User: The target is an AraC effector-binding domain-containing protein from Methylosinus, with this sequence: MNVEIIEQAAIRAHALAHEGAVATIPETWARLWRWHERAGLAGSPLCPIGVSYDDPEAECGFRYYAGLFFPAGFEGAGDLRILDIPGGRYASYRHVGPYSDIAGAFQNLYGEWLPSSGHEPDDRPALEIYRNTPCDTPAERLVTDLLVPVREG

The starting design is a 64-residue minibinder: MTLEELRKKFNEEAEELVERAEEYFEKNPGISPRSRRKIIRYALAAIGTGIAIDFLEEFLEKKK

The two are predicted to dock like this:
């Protein structure tokens, strides 16, 4: 798998905290889409972003947020949580293809690549950045960037 | 797509993930039990997110 070390700009995401079993994450996303619809932001470019924190004190040891990142900026009224995700060094894997393969890629990134890489993860969240979506892109051309935060030195 | 259909699709993909992960961990015994659980949870979250985004078209284009 090709992993590139990049300097990623900070990301401001508008997000909902996921509560409950991991199997119900799609319901959290559904609530986020309804928010987007009501906010009147149709036509504004956006990237869905999955945000995973390792949190030993949280239920199941992990916290998840479903978020939207607006590359051209956000000018609507919003009542969602603002996640200011720090920029800096990340290990980035660009996945091209169907979403069904992303979970396996993420597992290999964390379970195989990272432990043998000489890089150390830090306390920033792991990210899934959805650069396009099935609304206008066939499955074989979907682009999803998987980012693992790594210490700079 | 209904909530039940979403959960069924999630469970099918999750089962495949867990089977592949167990085979991988057998080949890589140095990965601790705690790390294995963490890795699986992040990957399961990605399944849920991917399913939700595949469903996005129904929320943005076909909401009647």
């Amino acid at each position: 798998m090709n992993v590139e070390i990049i300097e990623q700009a900070a990301i401001r995401a508008h997000a909902l905290a996921h509560e409950g079993a991991v199997a119900t994450i799609p319901e959290t996303w559904a609530r986020l889409w309804r928010w987007h619809e009501r906010a009147g932001l149709a036509g504004s470019p956006l990237c869905p972003i999955g945000v995973s924190y390792d949190d030993p004190e949280a239920e199941c040891g992990f916290r998840y947020y479903a978020g939207l990142f607006f590359p051209a900026g956000f000018e609507g009224a919003g009542d969602l949580r603002i996640l200011d995700i720090p920029g800096g060094r990340y290990a980035s894997y660009r996945h091209v293809g169907p979403y069904s393969d992303i979970a396996g890629a993420f597992q290999n990134l964390y379970g195989e690549w990272l432990p043998s890489s000489g890089h150390e993860p830090d306390d920033r969240p792991a990210l899934e950045i959805y650069r396009n979506t099935p609304c206008d892109t066939p499955a074989e051309r979907l682009v999803t960037d998987l980012l693992v935060p790594v210490r700079e030195g | 797509m209904t909530l039940e259909e979403l959960r069924k699709k999630f469970n099918e993909e999750a089962e495949e993930l867990v089977e592949r992960a167990e085979e991988y961990f057998e080949k890589n015994p140095g990965i601790s039990p705690r790390s294995r659980r963490k890795i699986i949870r992040y990957a399961l979250a990605a399944i849920g997110t991917g399913i939700a985004i595949d469903f996005l078209e129904e929320f943005l284009e076909k909401k009647k």

How does it sit?

Expert: The binder has three helices, and the second makes most of the contacts. Its Tyr42 lies among the target's Ser52, Phe62, Phe106 and Tyr110, and its Thr49 hydrogen-bonds to the target's Trp29 and Tyr64. The first helix touches the target around Pro26 and Ala103, and the third around Trp33. All structures and binding changes here are computed, with none measured in a lab.

User: What happens with Ser35 to Asn and Gly48 to Ala in the binder?

Expert: This mutant is predicted to bind better. Both positions are in the second helix. Ser35 has no stable contact, whereas Asn35 hydrogen-bonds to the backbone of the target's Tyr110. Ala48 rests against the target's Ile25 and Pro26, which glycine only grazes, and alanine also favors a helix. Either mutation could be responsible. The mutant becomes the template, the best design so far, on which the next mutant is built and judged.

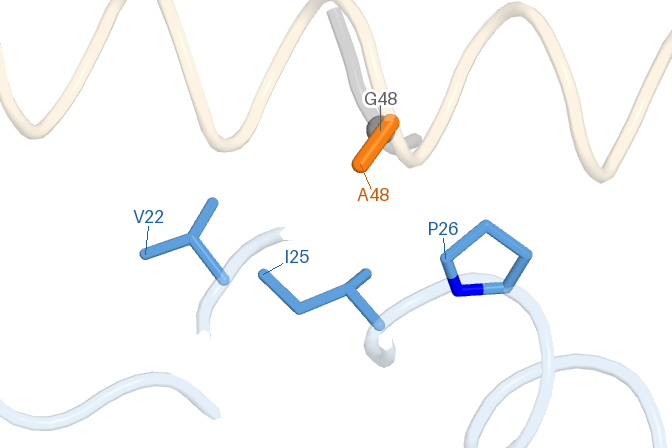
Gly48 to Ala beside the target's Ile25 and Pro26, with the old residue gray, the new one orange and target residues blue. The close-ups each come from a single predicted structure, whose polar contacts are dashed; the text counts only contacts that most of the models share.

User: What about Ala21 to Tyr with Tyr42 to Ser?

Expert: It is predicted to bind far worse, and no reliable bound structure emerges. Serine probably cannot fill the aromatic pocket that Tyr42 occupies. Tyrosine may also be too bulky at first-helix position 21, close to the target's Gln107.

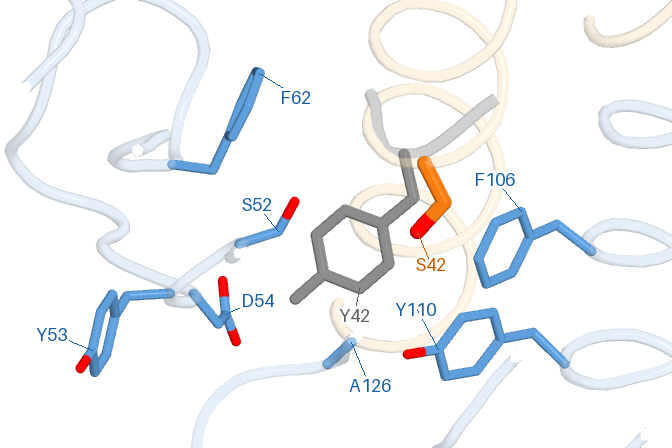
Tyr42 to Ser, with the target's Ser52, Phe62, Phe106 and Tyr110.

User: And Arg7 to Lys, Tyr42 to Arg, Leu44 to His and Lys62 to Met?

Expert: The prediction is worse binding. The binder shifts, and Arg42 gives up most of tyrosine's pocket contacts, hydrogen-bonding instead to the backbone of the target's Asp122 and Arg124. Lys7 loses arginine's salt bridge to the target's Glu27, while His44 and Met62 make no lasting contact. The template stays.

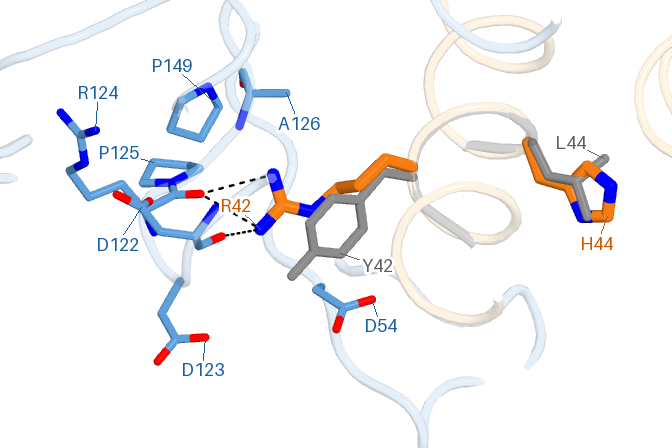
Tyr42 to Arg and Leu44 to His near the target's Asp54, Asp122 and Arg124, with the old binder laid onto the new pose.

User: How does Tyr42 to Phe with Leu56 to Ala fare?

Expert: This pair is predicted to bind worse. Phe42 keeps most of the pocket contacts, but loses the target's Phe106 and, lacking a hydroxyl, the hydrogen bond to the target's Asp54 backbone. In the third helix, Ala56 still meets the target's Trp33 but offers less nonpolar surface. Either loss could matter.

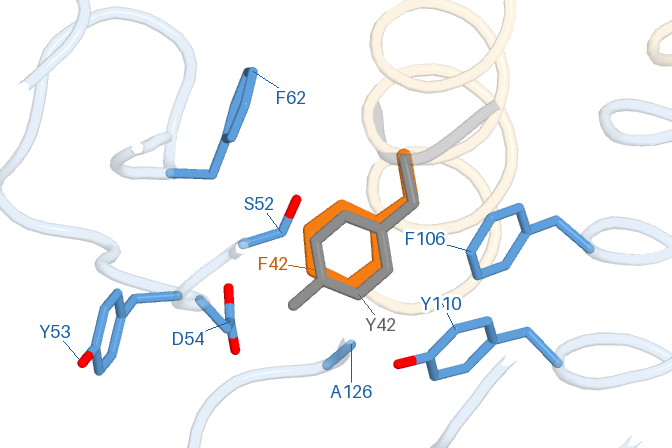
Tyr42 to Phe, with the target's Asp54, Phe62, Phe106 and Tyr110.

User: What do Ala43 to Leu and Thr49 to Tyr do?

Expert: Predicted binding is far worse, with no dependable placement of the binder. In the template, Ala43 sits against the target's Ala103, and Thr49 fits among the target's Trp29, Tyr64 and Tyr130. Larger side chains plausibly crowd these spots and hold the second helix away.

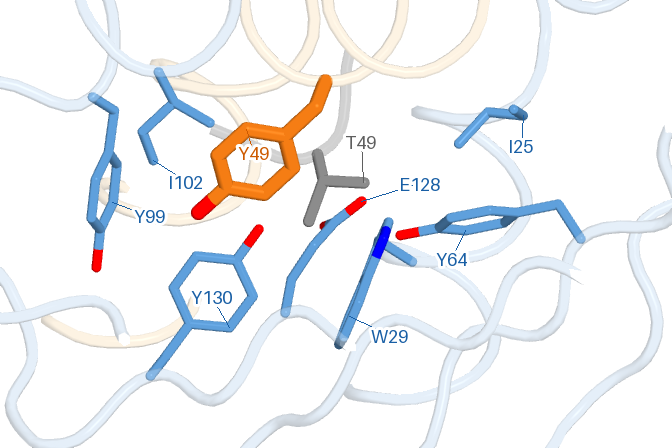
Thr49 to Tyr, with the target's Trp29, Tyr64 and Tyr130.

User: Take Leu3 to Val, Ala21 to Glu, Tyr42 to Gln and Ile47 to Met.

Expert: Together they are predicted to bind worse. Gln42 hydrogen-bonds to the target's Ser52 but no longer reaches its Phe62 or Ala126, and Met47 loses isoleucine's contact with the target's Ala103. Val3 still touches the target's Glu27, and Glu21 adds a hydrogen bond to the target's Gln107. The new polar contacts apparently do not repay the lost packing.

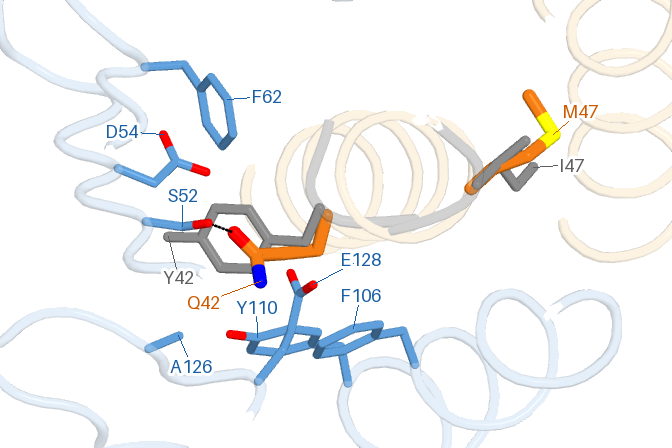
Tyr42 to Gln and Ile47 to Met, with the target's Ser52, Phe106 and Tyr110.

User: How about Ala21 to Pro, Lys38 to Phe and Leu56 to Ile?

Expert: The mutant is predicted to bind far worse and has no convincing bound position. Proline may disrupt the first helix, Phe38 removes a positive charge beside the target's Asp54, and branched Ile56 may fit differently against the target's Trp33. None can be singled out.

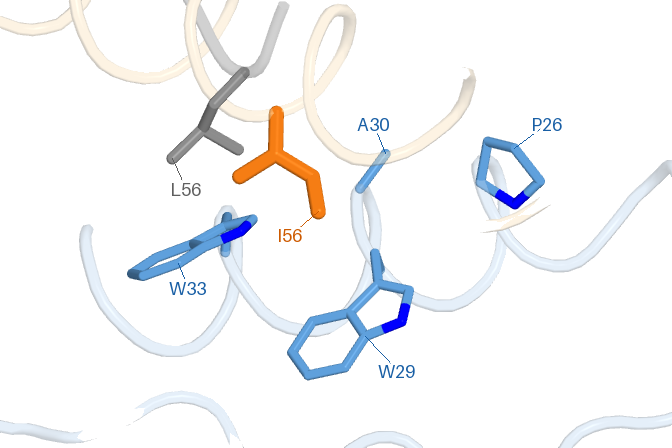
Leu56 to Ile near the target's Trp33, with the mutant laid onto the template's pose.

User: And Leu3 to Phe, Phe59 to Leu and Lys63 to Leu?

Expert: Better binding is predicted, and this becomes the template. Phe3, in the first helix, lies against the target's Glu27 as leucine does. Third-helix positions 59 and 63 have no steady contact before or after, so the contacts do not explain the gain.

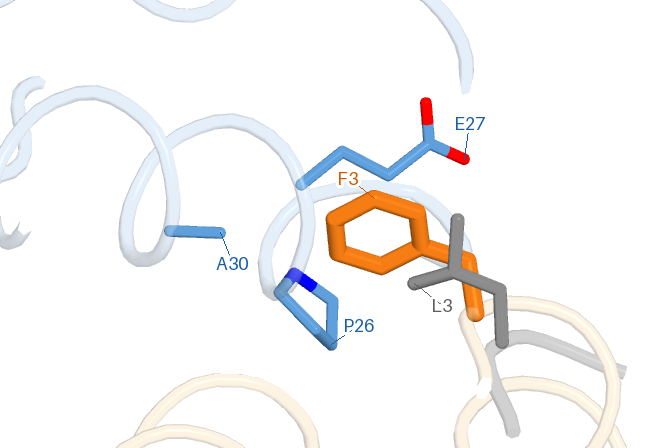
Leu3 to Phe, with the target's Pro26, Glu27 and Ala30.

User: What comes of Ala52 to Val, Leu59 to Tyr and Leu63 to Tyr?

Expert: This combination is predicted to bind far worse. Val52 meets the target's Pro26 and Trp29 as alanine does, and the tyrosines add almost nothing. The binder's Asp54 and Leu60 lose contact with the target's Tyr99 and Trp33, respectively, so the added bulk may be prying this end away.

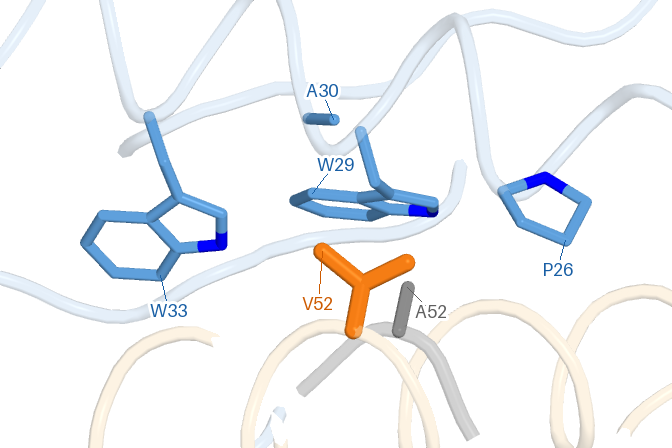
Ala52 to Val, with the target's Pro26, Trp29 and Trp33.

User: What about Leu6 to Phe with Thr49 to Val?

Expert: Here the prediction is far worse binding, without a trustworthy complex. Valine has threonine's shape but no hydroxyl to hydrogen-bond with the target's Trp29 and Tyr64. That is a plausible cause, although Phe6 also adds bulk where leucine just brushes the target's Pro26.

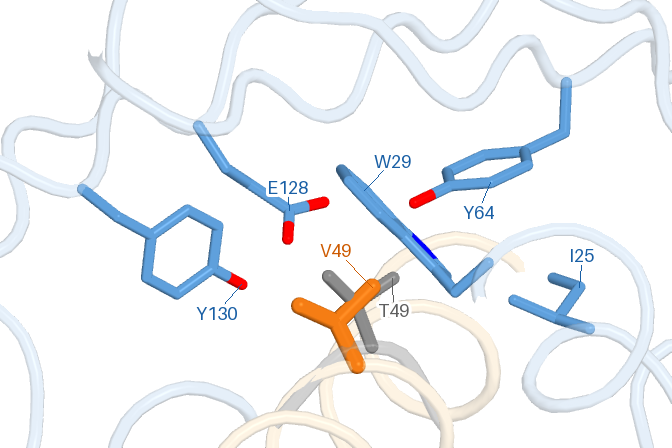
Thr49 to Val near the target's Trp29 and Tyr64, with the mutant laid onto the template's pose.

User: How do Tyr24 to Phe and Leu56 to Arg fare?

Expert: They are predicted to bind better, and both enter the template. In the first helix, Tyr24 rests on the target's Gly111, while Phe24 also covers its Gln107 and Glu112. Arg56 keeps the contact with the target's Trp33, whose ring can suit a long, positive side chain. The gain comes even though Thr49 loses its hydrogen bond to the target's Trp29.

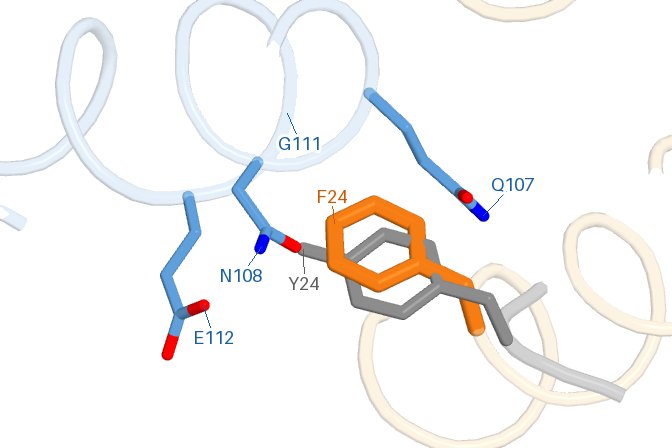
Tyr24 to Phe, with the target's Gln107, Gly111 and Glu112.

User: What happens with Ala48 to Gly and Arg56 to Leu?

Expert: Restoring these starting residues is predicted to make binding worse. Gly48 hardly reaches the target's Ile25 and Pro26. Leu56 still touches the target's Trp33, but the binder's Leu59, Leu60 and Leu63 each lose a contact. This suggests that Ala48, Arg56 or both are useful.

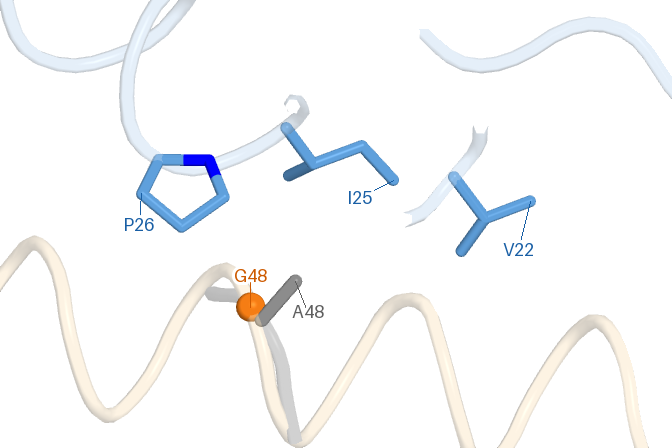
Ala48 to Gly, with the target's Val22, Ile25 and Pro26.

User: And Leu59 to Thr with Lys64 to Arg?

Expert: Predicted binding is about the same, so the template stays. Thr59 has less contact with the target's Ala30 than leucine does, while Arg64, at the binder's tip, gains a salt bridge to the target's Glu37. The effects may cancel, or both may be small.

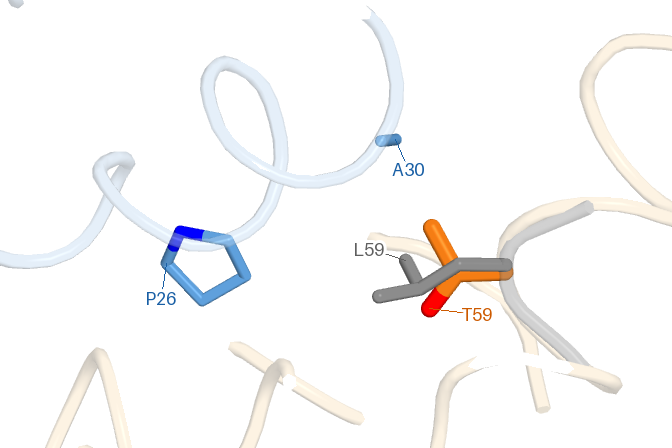
Leu59 to Thr, with the target's Pro26 and Ala30.

User: What do Ala21 to Gln and Arg34 to Tyr do?

Expert: They leave predicted binding essentially unchanged and are not kept. Gln21, like alanine, only skims the target's Gln107. In the second helix, Tyr34 replaces arginine's salt bridge to the target's Asp54 with a hydrogen bond and packing, so a neutral donor seems acceptable here.

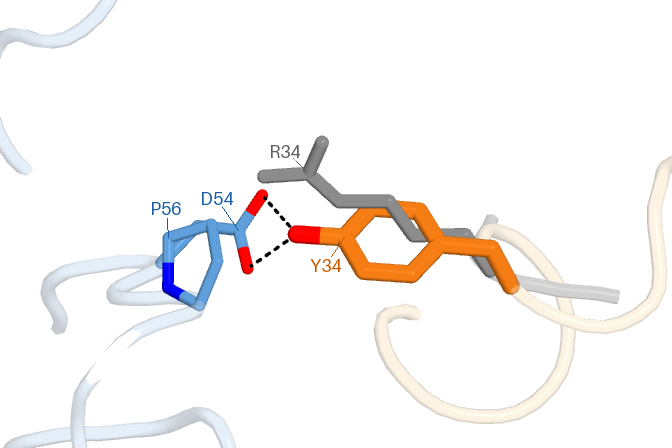
Arg34 to Tyr, with the target's Asp54 and Pro56.

User: Take Arg34 to Glu, Thr49 to Ser, Ile53 to Leu and Arg56 to Pro.

Expert: This mutant is predicted to bind worse. Glu34 puts a negative charge beside the target's Asp54, likely turning attraction into repulsion. Ser49 hydrogen-bonds to the target's Glu128 and Tyr130 instead of its Tyr64. Leu53 trades the target's Thr133 for its Trp29 and Trp33, and Pro56 keeps its contact but may strain the third helix.

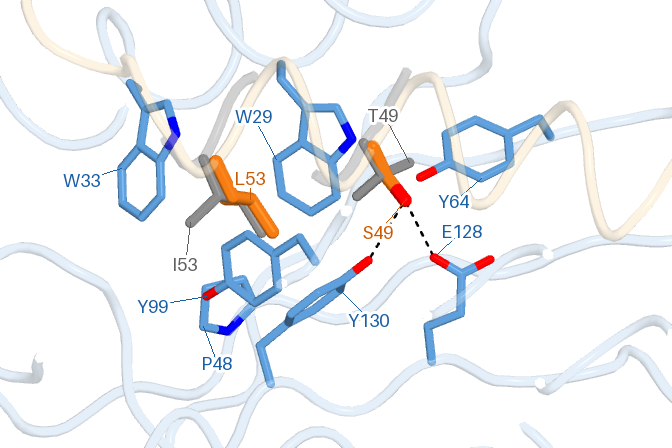
Ile53 to Leu and Thr49 to Ser, with the target's Trp29, Trp33, Glu128 and Tyr130.

User: How about Phe3 to Trp, Phe10 to Leu, Ala21 to Pro and Leu63 to Glu?

Expert: Far worse binding is predicted. Glu63 loses leucine's packing against the target's Ala30 and Arg34. Trp3 swaps the target's Ala30 for its Pro26, and Leu10 no longer reaches the target's Val22. Pro21 may distort the first helix, since nearby Leu17 and Phe24 both lose contacts.

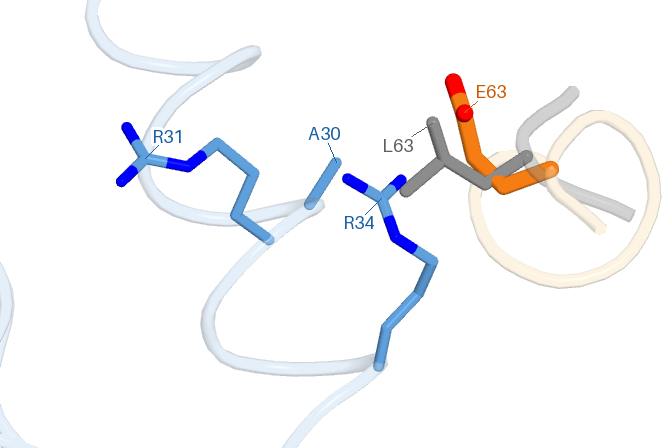
Leu63 to Glu, with the target's Ala30, Arg31 and Arg34.

User: And Tyr42 to Arg, Ala45 to Phe, Gly50 to Glu and Leu60 to Met?

Expert: It is predicted to bind about as well as the template, which stays. Arg42 now forms a salt bridge with the target's Glu128 and hydrogen-bonds to its Tyr110. Phe45 extends beyond alanine's contact with the target's Tyr64 to its Ile25, Ser52 and Phe62, perhaps filling space that Tyr42 vacates. Glu50 touches the target's Tyr99, and Met60 stays on the target's Trp33. Tyr42 thus appears replaceable in some settings.

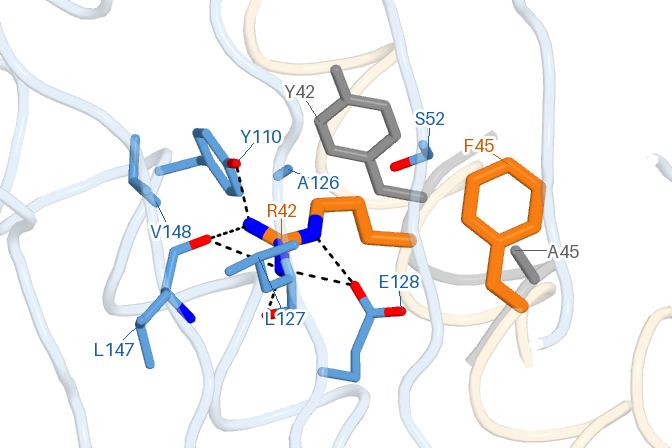
Tyr42 to Arg and Ala45 to Phe, with the target's Ser52, Tyr110 and Glu128.

User: What happens with Arg7 to Ala, Phe10 to Glu, Ala43 to Gly and Ala45 to Leu?

Expert: The mutant is predicted to bind better and becomes the template. Leu45 keeps the target's Tyr64 and adds its Val22, Ile25 and Phe62, a nonpolar patch well suited to leucine. Gly43 has little contact with the target's Ala103, Ala7 leaves the target's Ala23, and Glu10 exchanges the target's Val22 for its Pro26. Better filling at position 45 is a plausible explanation, though it is not tested alone.

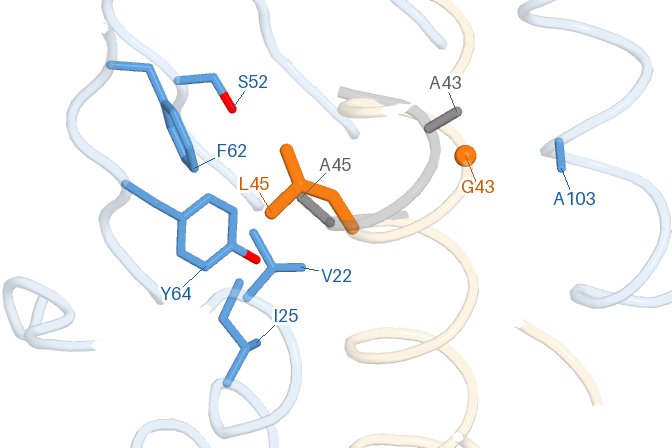
Ala45 to Leu and Ala43 to Gly, with the target's Val22, Ile25, Phe62, Tyr64 and Ala103.

User: Which design is best overall?

Expert: That latest template, which is predicted to bind far better than the start, with a confidently modelled interface: MTFEELAKKENEEAEELVERAEEFFEKNPGISPRNRRKIIRYGLLAIATGIAIDFREELLEKLK

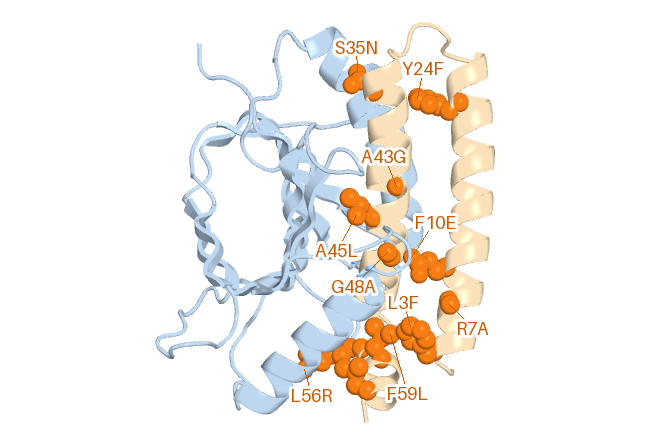
The final complex, with the target pale blue, the binder pale orange and side chains that differ from the start as orange spheres.

User: What does this target want from a binder?

Expert: The predictions favor a closely fitted second helix, although mutations always come in groups, so individual roles are inferred. That helix carries Tyr42 in the pocket by the target's Phe106 and Tyr110, a sizeable nonpolar residue at 45, small alanines at 48 and 52, and Ile53 against the target's Tyr99 and Tyr130. Position 49 appears to need a small hydroxyl-bearing side chain, preferably threonine, which bonds to the target's Tyr64.

Around this core, the favored design has positive residues at 34, 38 and 41 facing the target's Asp54, and Asn35 by the target's Tyr110. Phe24 lies on the target's Gln107, while Arg56 and the third-helix leucines cover the area around the target's Ala30 and Trp33.

The predictions argue against added bulk at 43, 49 or 52, prolines in the helices, negative charge beside the target's Asp54, and replacing Tyr42 without compensating contacts.